User: The target is UPF0297 protein Heshes_18520, from Alicyclobacillaceae.

Target sequence: MTNQDFDSTMRFETKSENAEARHAFQVAYRALKEKGYNPIYQIAGYLISGDPAYITSHLDARNTIRRIERDDLIEELVRAYAALHGDADFGR

Starting binder: NSPSEEAERRRNRFRVTIALTYFAVILFLIENGEDLKEIEDIAREAIQWTKEFLKEAPDYLKQFFKLVIKFLEKTLAELKAARNQ

The two are predicted to dock like this:
Amino acid sequence: MTNQDFDSTMRFETKSENAEARHAFQVAYRALKEKGYNPIYQIAGYLISGDPAYITSHLDARNTIRRIERDDLIEELVRAYAALHGDADFGR
Amino acid sequence: NSPSEEAERRRNRFRVTIALTYFAVILFLIENGEDLKEIEDIAREAIQWTKEFLKEAPDYLKQFFKLVIKFLEKTLAELKAARNQ
Repeated sequence: MTNQDFDSTMRFETKSENAEARHAFQVAYRALKEKGYNPIYQIAGYLISGDPAYITSHLDARNTIRRIERDDLIEELVRAYAALHGDADFGR
Repeated sequence: NSPSEEAERRRNRFRVTIALTYFAVILFLIENGEDLKEIEDIAREAIQWTKEFLKEAPDYLKQFFKLVIKFLEKTLAELKAARNQ
């Protein structure tokens, strides 16, 4: 097991198939950018504080991200990072 | 811990969160089929900020930021190659 493909495999990970969490990040990024915010700082602020006011209601982004538990959003960040670790020694 | 050490730890936690958020958002935008040029621009921004974080990182975080940078640079190269096809 030496290959990691971010596009086709969050592999076997049904928990990482939290496509709704990934979609929520996408919508939040787009909506915040369109409203003139720094989207990364706003999303990070939401993850740290739990305050949904960090996420604009534009494009229904606030409701979209709120439907997913914050634990699951954070888990998706950690899973993305862990996937990098699984390929780090071979993916130089 | 002194107030300055506490403030530094809070800053480091925020920098880690920002780097993870950049990393994950780029992957998720690629998955969504977003415009490759826009994702490329985001990747450049992420590399710039993560390199700044690495310069100031305490030793226990240096490996984390180096891995993020390595991934982002690889992703940027792949996005450029894909866009030129």

Advisor: All structures and binding effects here are predictions, and experiments might show something different.

User: The first candidate combines Thr17Asn and Phe71Leu in the binder. How does it fare?

Advisor: Thr17, on helix 1, rests against target Ala44 and Ile48, and Phe71, on helix 3, against target Leu84. The pair scores below the start, with no reliable pose. Asparagine may be too polar for that patch, but either mutation could be responsible.

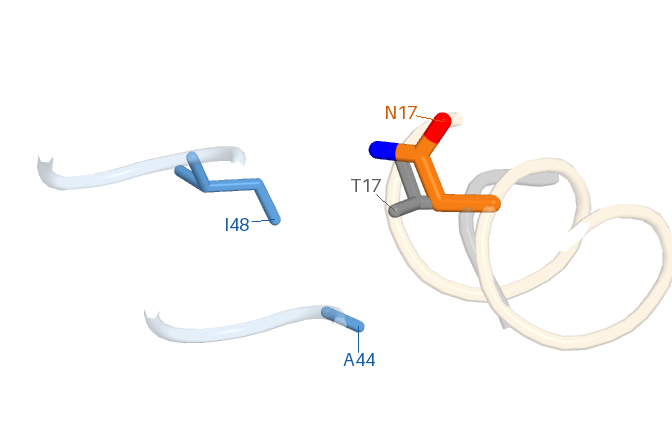
Thr17Asn overlaid on the earlier pose, with the old side chain gray, the new one orange, and target Ala44 and Ile48 blue. Throughout, dashed lines are the polar contacts of just the one model drawn; only those that persist from model to model count as bonds in the text.

User: What about Tyr22Leu, on helix 1?

Advisor: Tyr22 lies against target Ile40. The calculation strongly disfavors the mutation and cannot place the binder with confidence. Leucine probably cannot replace the broad surface of the aromatic ring.

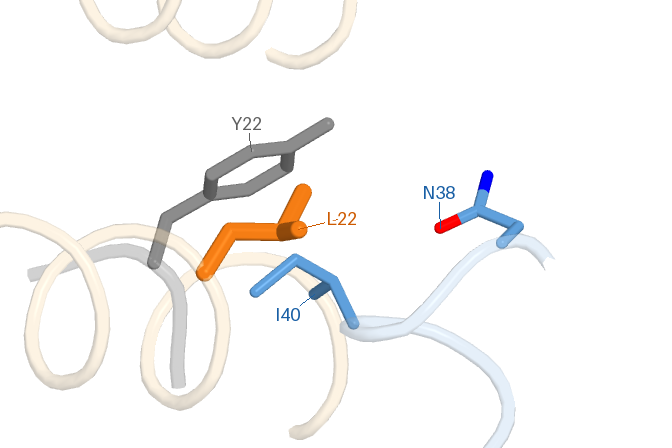
Tyr22Leu overlaid on the earlier pose, near target Asn38 and Ile40.

User: And Thr21Trp with Asn32His, on the same helix?

Advisor: Thr21 sits against target Ile40 and Ile43, while Asn32 touches target Gln26. This candidate ranks far lower, and no convincing complex emerges. Tryptophan may be too bulky here, though its effect is not separated from the histidine's.

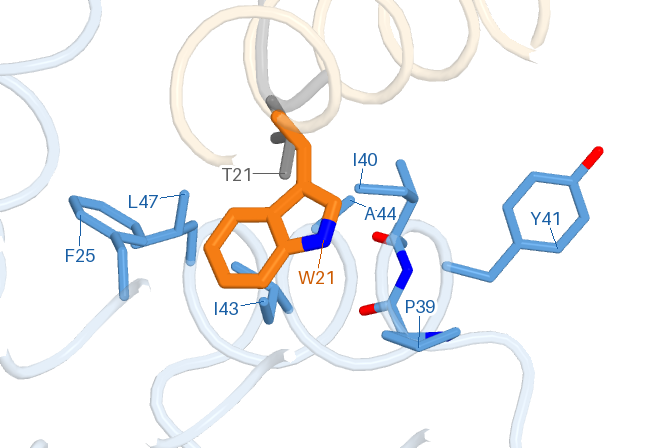
Thr21Trp overlaid on the earlier pose, near target Ile40, Ile43 and Ala44.

User: What does Ile42Leu do?

Advisor: Ile42, on helix 2, leans on target Tyr29. The modelled interface improves greatly, making this the running best. Leu42 meets the same tyrosine, and binder Trp49 gains a hydrogen bond to target Tyr41. Moving the side chain's branch away from the backbone may suit the helix and let it settle better.

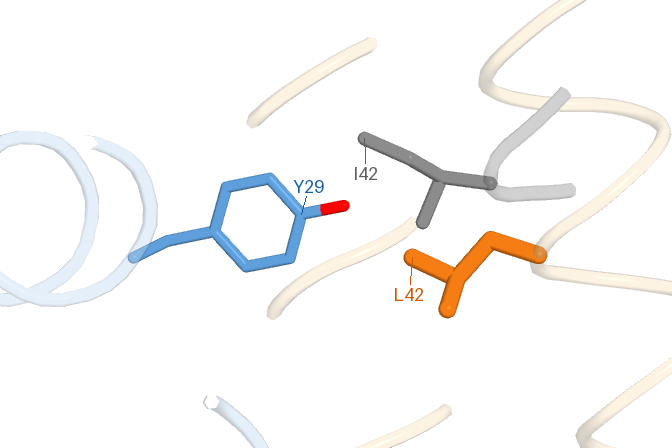
Ile42Leu beside target Tyr29.

User: Suppose Thr21Asn and Leu67Lys are added.

Advisor: Thr21 contacts target Ile40 and Ile43, and Leu67, on helix 3, grazes target Tyr81. The pair is expected to reduce affinity. Asn21 touches Ile40 and hydrogen-bonds to its backbone but loses Ile43, while Lys67 still only skims Tyr81. Target Tyr41 gains contact with binder Phe14 but loses its packing and hydrogen bond with binder Trp49. The new contacts may not repay those losses, and neither mutation can be singled out.

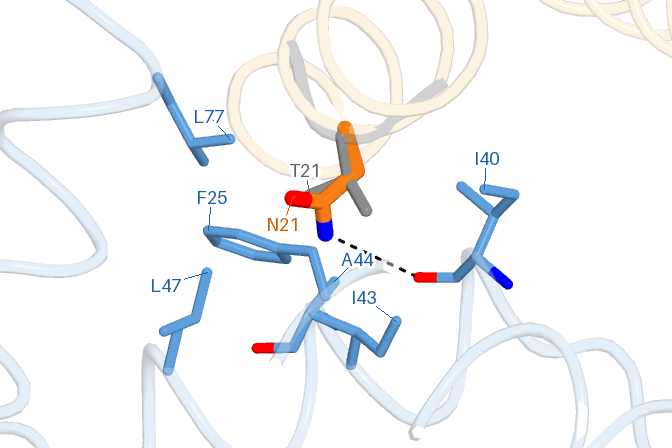
Thr21Asn near target Ile40 and Ile43, with the old binder overlaid on the new pose.

User: How about Phe71Tyr?

Advisor: Phe71 rests on target Leu84. The candidate scores far below the running best and has no dependable pose. The added hydroxyl seems poorly accommodated in this sequence, although the contacts do not show why.

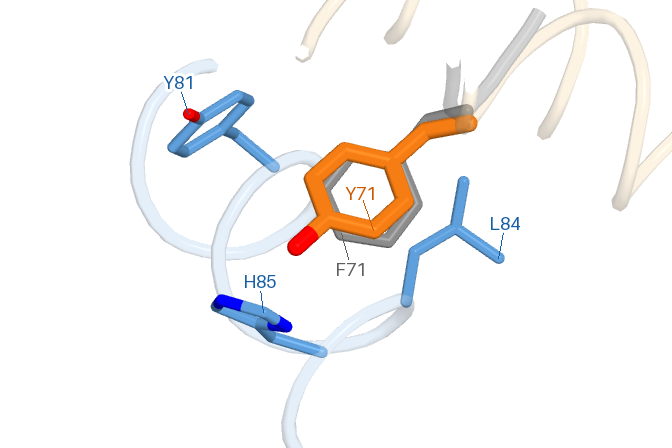
Phe71Tyr overlaid on the earlier pose, near target Tyr81, Leu84 and His85.

User: What happens with Phe14Leu and Leu29Ile?

Advisor: Both lie on helix 1, Phe14 against target Ala44 and Ile48, and Leu29 against target Tyr29. The modelled interface deteriorates sharply, leaving the binder's placement uncertain. Both replacements are hydrophobic, so shape probably matters at one or both sites.

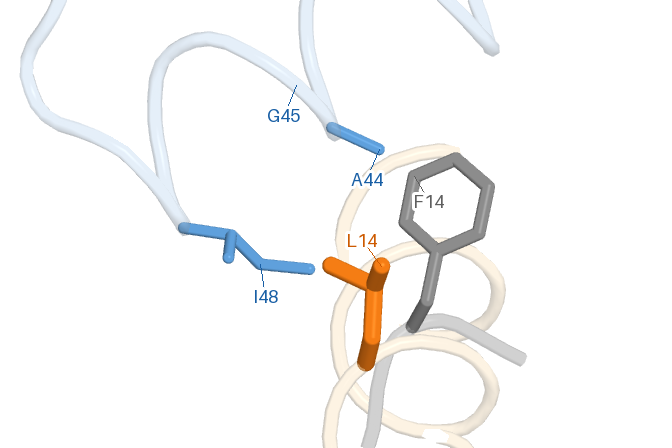
Phe14Leu overlaid on the earlier pose, near target Ala44, Gly45 and Ile48.

User: And Phe28Ile together with Phe71Tyr?

Advisor: Phe28, on helix 1, contacts target Arg22, Phe25 and Glu76, and its backbone hydrogen-bonds to target Gln26. Phe71 touches target Leu84. The pair is strongly favored by the calculation and becomes the running best.

Ile28 keeps just Arg22 and Phe25, while Tyr71 lies against target Leu84 and Ala88 and hydrogen-bonds to the Leu84 backbone. Binder Glu34 picks up a hydrogen bond to Gln26, and binder Trp49 loses its bond to target Tyr41. Since Phe71Tyr alone ranks far lower, Phe28Ile makes the difference here, perhaps because a smaller side chain lets the binder reseat.

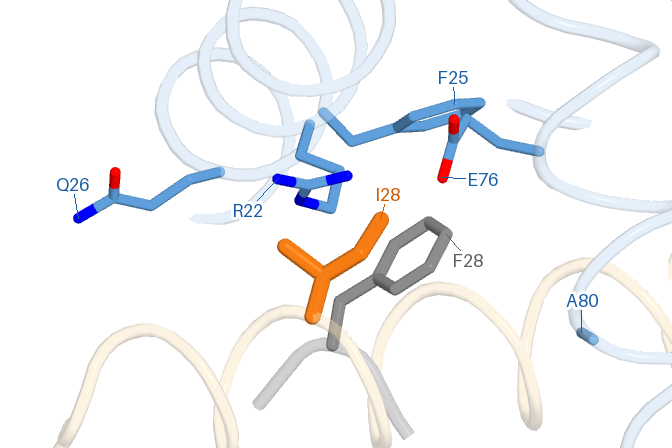
Phe28Ile near target Arg22, Phe25, Gln26 and Glu76.

User: Where does Thr21Phe rank?

Advisor: Thr21 still nestles against target Ile40 and Ile43. The mutation ranks far lower and yields no trustworthy pose. Together with the tryptophan candidate, this suggests too little room for an aromatic ring.

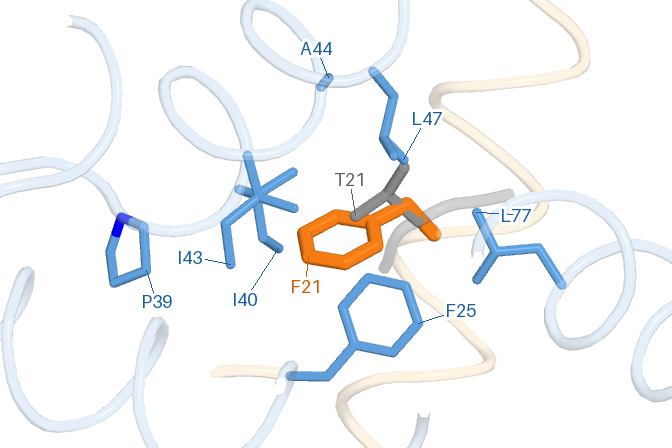
Thr21Phe near target Phe25, Ile40 and Ile43.

User: What about Tyr22Leu with Asn32Thr?

Advisor: Tyr22 covers target Ile40, and Asn32 now hydrogen-bonds to target Gln26. The pair is expected to reduce affinity greatly, and its bound arrangement is unclear. Losing the ring may be enough, given Tyr22Leu alone, though Asn32Thr could contribute.

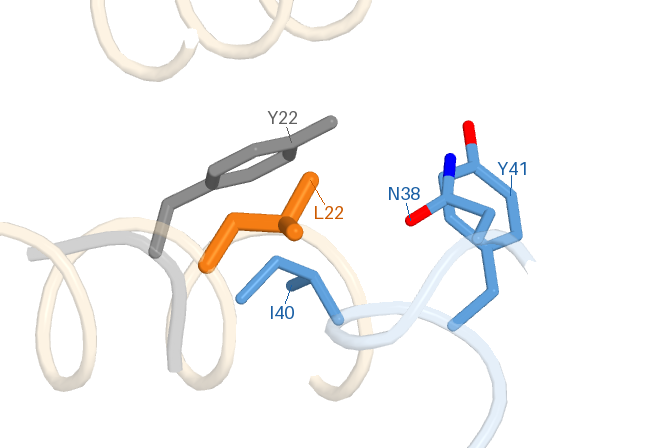
Tyr22Leu overlaid on the earlier pose, near target Asn38, Ile40 and Tyr41.

User: How does Glu34Leu fare?

Advisor: Glu34, in the loop after helix 1, forms a salt bridge with target Arg30 and a hydrogen bond with target Gln26. The mutation is heavily disfavored by the calculation, and no credible pose results. Leucine's side chain can make neither interaction, which is the likely cause.

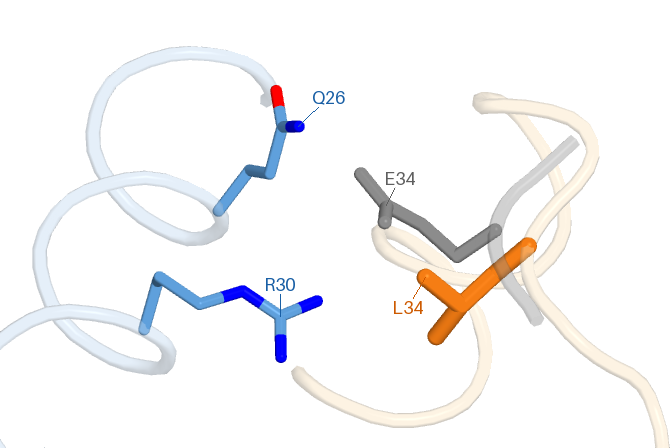
Glu34Leu overlaid on the earlier pose, near target Gln26 and Arg30.

User: And Phe23Val plus Tyr71Ser?

Advisor: Phe23, on helix 1, touches target Ala80 and Leu84. Tyr71 touches target Leu84 and Ala88 and hydrogen-bonds to the Leu84 backbone. This candidate scores above the running best and replaces it. Val23 keeps the same partners, while Ser71 stays against Leu84 and hydrogen-bonds to target His85. Binder Leu27 now reaches Leu84 too. Smaller side chains may allow a closer fit to this target helix, but their contributions cannot be separated.

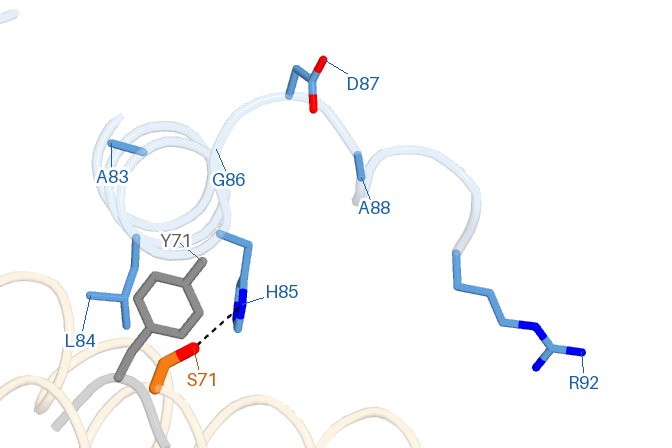
Tyr71Ser near target Leu84, His85 and Ala88.

User: What does Ile18Thr do?

Advisor: Ile18, on helix 1, lies against target Tyr41. The candidate ranks about level, so the running best stands. Thr18 keeps that contact, and binder Trp49 regains its hydrogen bond to Tyr41. A smaller branched residue apparently suffices.

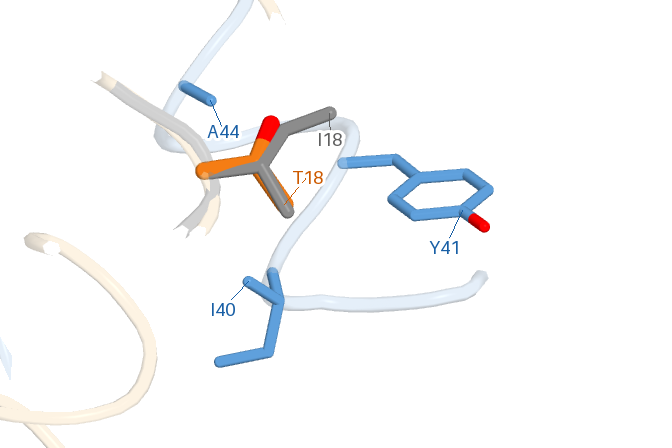
Ile18Thr near target Ile40, Tyr41 and Ala44.

User: How about Ile18Val with Thr21Val?

Advisor: Ile18 meets target Tyr41, and Thr21 meets target Ile40 and Ile43. Expected affinity is essentially unchanged, and neither mutation is kept. The valines preserve those contacts, Val21 adds target Ala44 and Leu77, and binder Trp49 again bonds to Tyr41. Valine's resemblance to threonine in shape may explain the tolerance, though the extra contacts bring no evident gain.

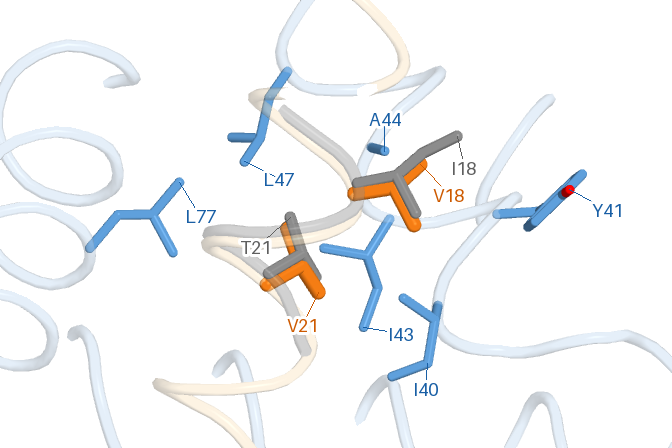
Thr21Val and Ile18Val near target Ile40, Tyr41, Ile43, Ala44 and Leu77.

User: And Phe64Val?

Advisor: Phe64, on helix 3, rests on target Tyr81. The mutation scores about the same and is not carried forward. Val64 still reaches Tyr81, so the binder's ring seems dispensable.

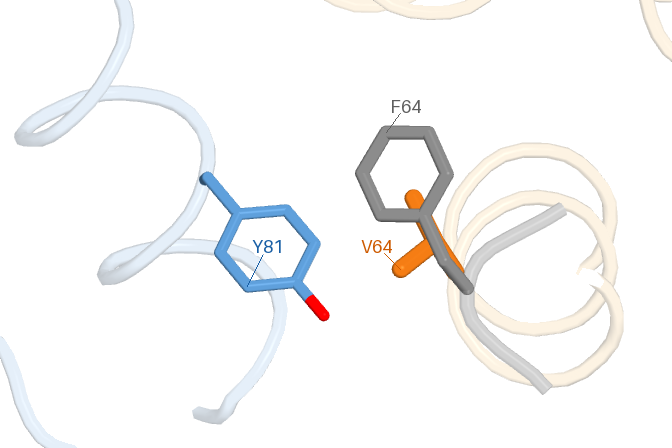
Phe64Val beside target Tyr81.

User: What happens with Leu27Phe and Asn32Arg?

Advisor: Leu27, on helix 1, contacts target Ala80 and Leu84, while Asn32 now only brushes target Gln26. The modelled interface deteriorates severely. The binder shifts, and neither new residue holds a consistent target contact. Binder Phe14, Val23 and Leu29 lose target Tyr41, Ala80 and Tyr29, respectively. Added bulk at either site, or the new charge, may displace the helix.

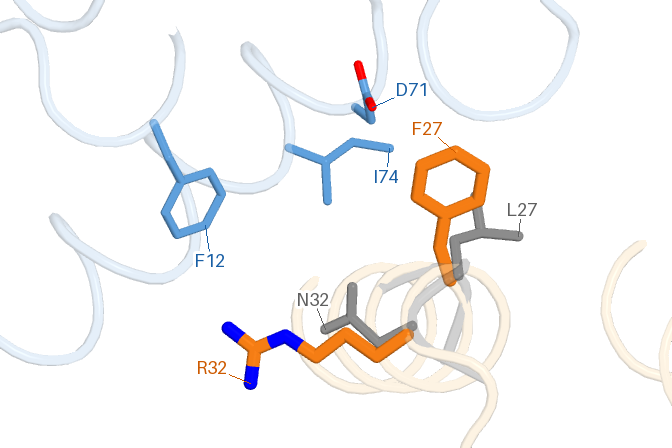
Leu27Phe and Asn32Arg with target Phe12, Asp71 and Ile74, the old binder overlaid on the new pose.

User: Which design ranks highest overall?

Advisor: The one carrying Phe23Val, Phe28Ile, Ile42Leu and Phe71Ser, the last by way of tyrosine. It ranks far above the start, and its interface is predicted with confidence.

Its sequence: NSPSEEAERRRNRFRVTIALTYVAVILILIENGEDLKEIEDLAREAIQWTKEFLKEAPDYLKQFFKLVIKSLEKTLAELKAARNQ

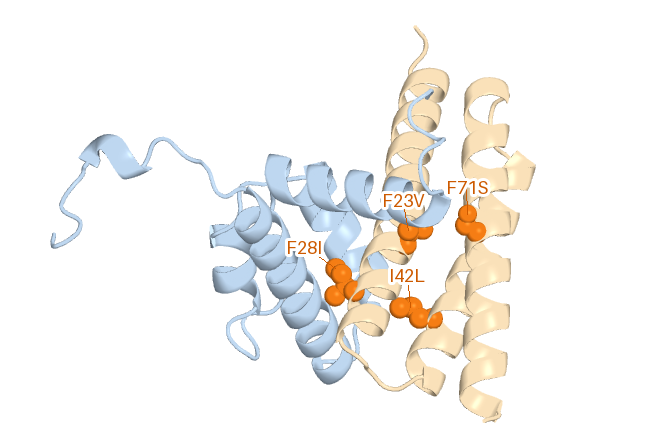
The final complex, with the target pale blue, the binder pale orange and side chains that differ from the start as orange spheres.

User: What does this target want from a binder?

Advisor: The predictions favor a largely hydrophobic face on helix 1. Binder Phe14, Thr17, Ile18, Thr21 and Tyr22 cover the target's Ile40 to Ile48 stretch. Binder Leu20, Val23, Ala24 and Leu27 meet the target helix from Leu77 to Leu84. Binder Val25 and Leu29, with Leu42 from helix 2, gather around target Tyr29.

Fit seems to matter more than bulk. The calculation prefers a small branched residue at binder position 21, tyrosine over leucine at 22, and leucine over isoleucine at 42. It also favors Ile28, Val23 and Ser71 in the combinations tried, while positions 18 and 64 tolerate smaller branched residues.

Acidic side chains complete the predicted interface, with binder Glu31, Glu34 and Glu38 pairing with target Arg22, Arg30 and Lys33, respectively.

The predictions argue against aromatics at 21, losing the ring at 22, replacing Glu34 with leucine, and enlarging 27 and 32 together. Position 71 needs judging in context, since tyrosine there is disfavored with Phe28 but belongs to a favored design with Ile28.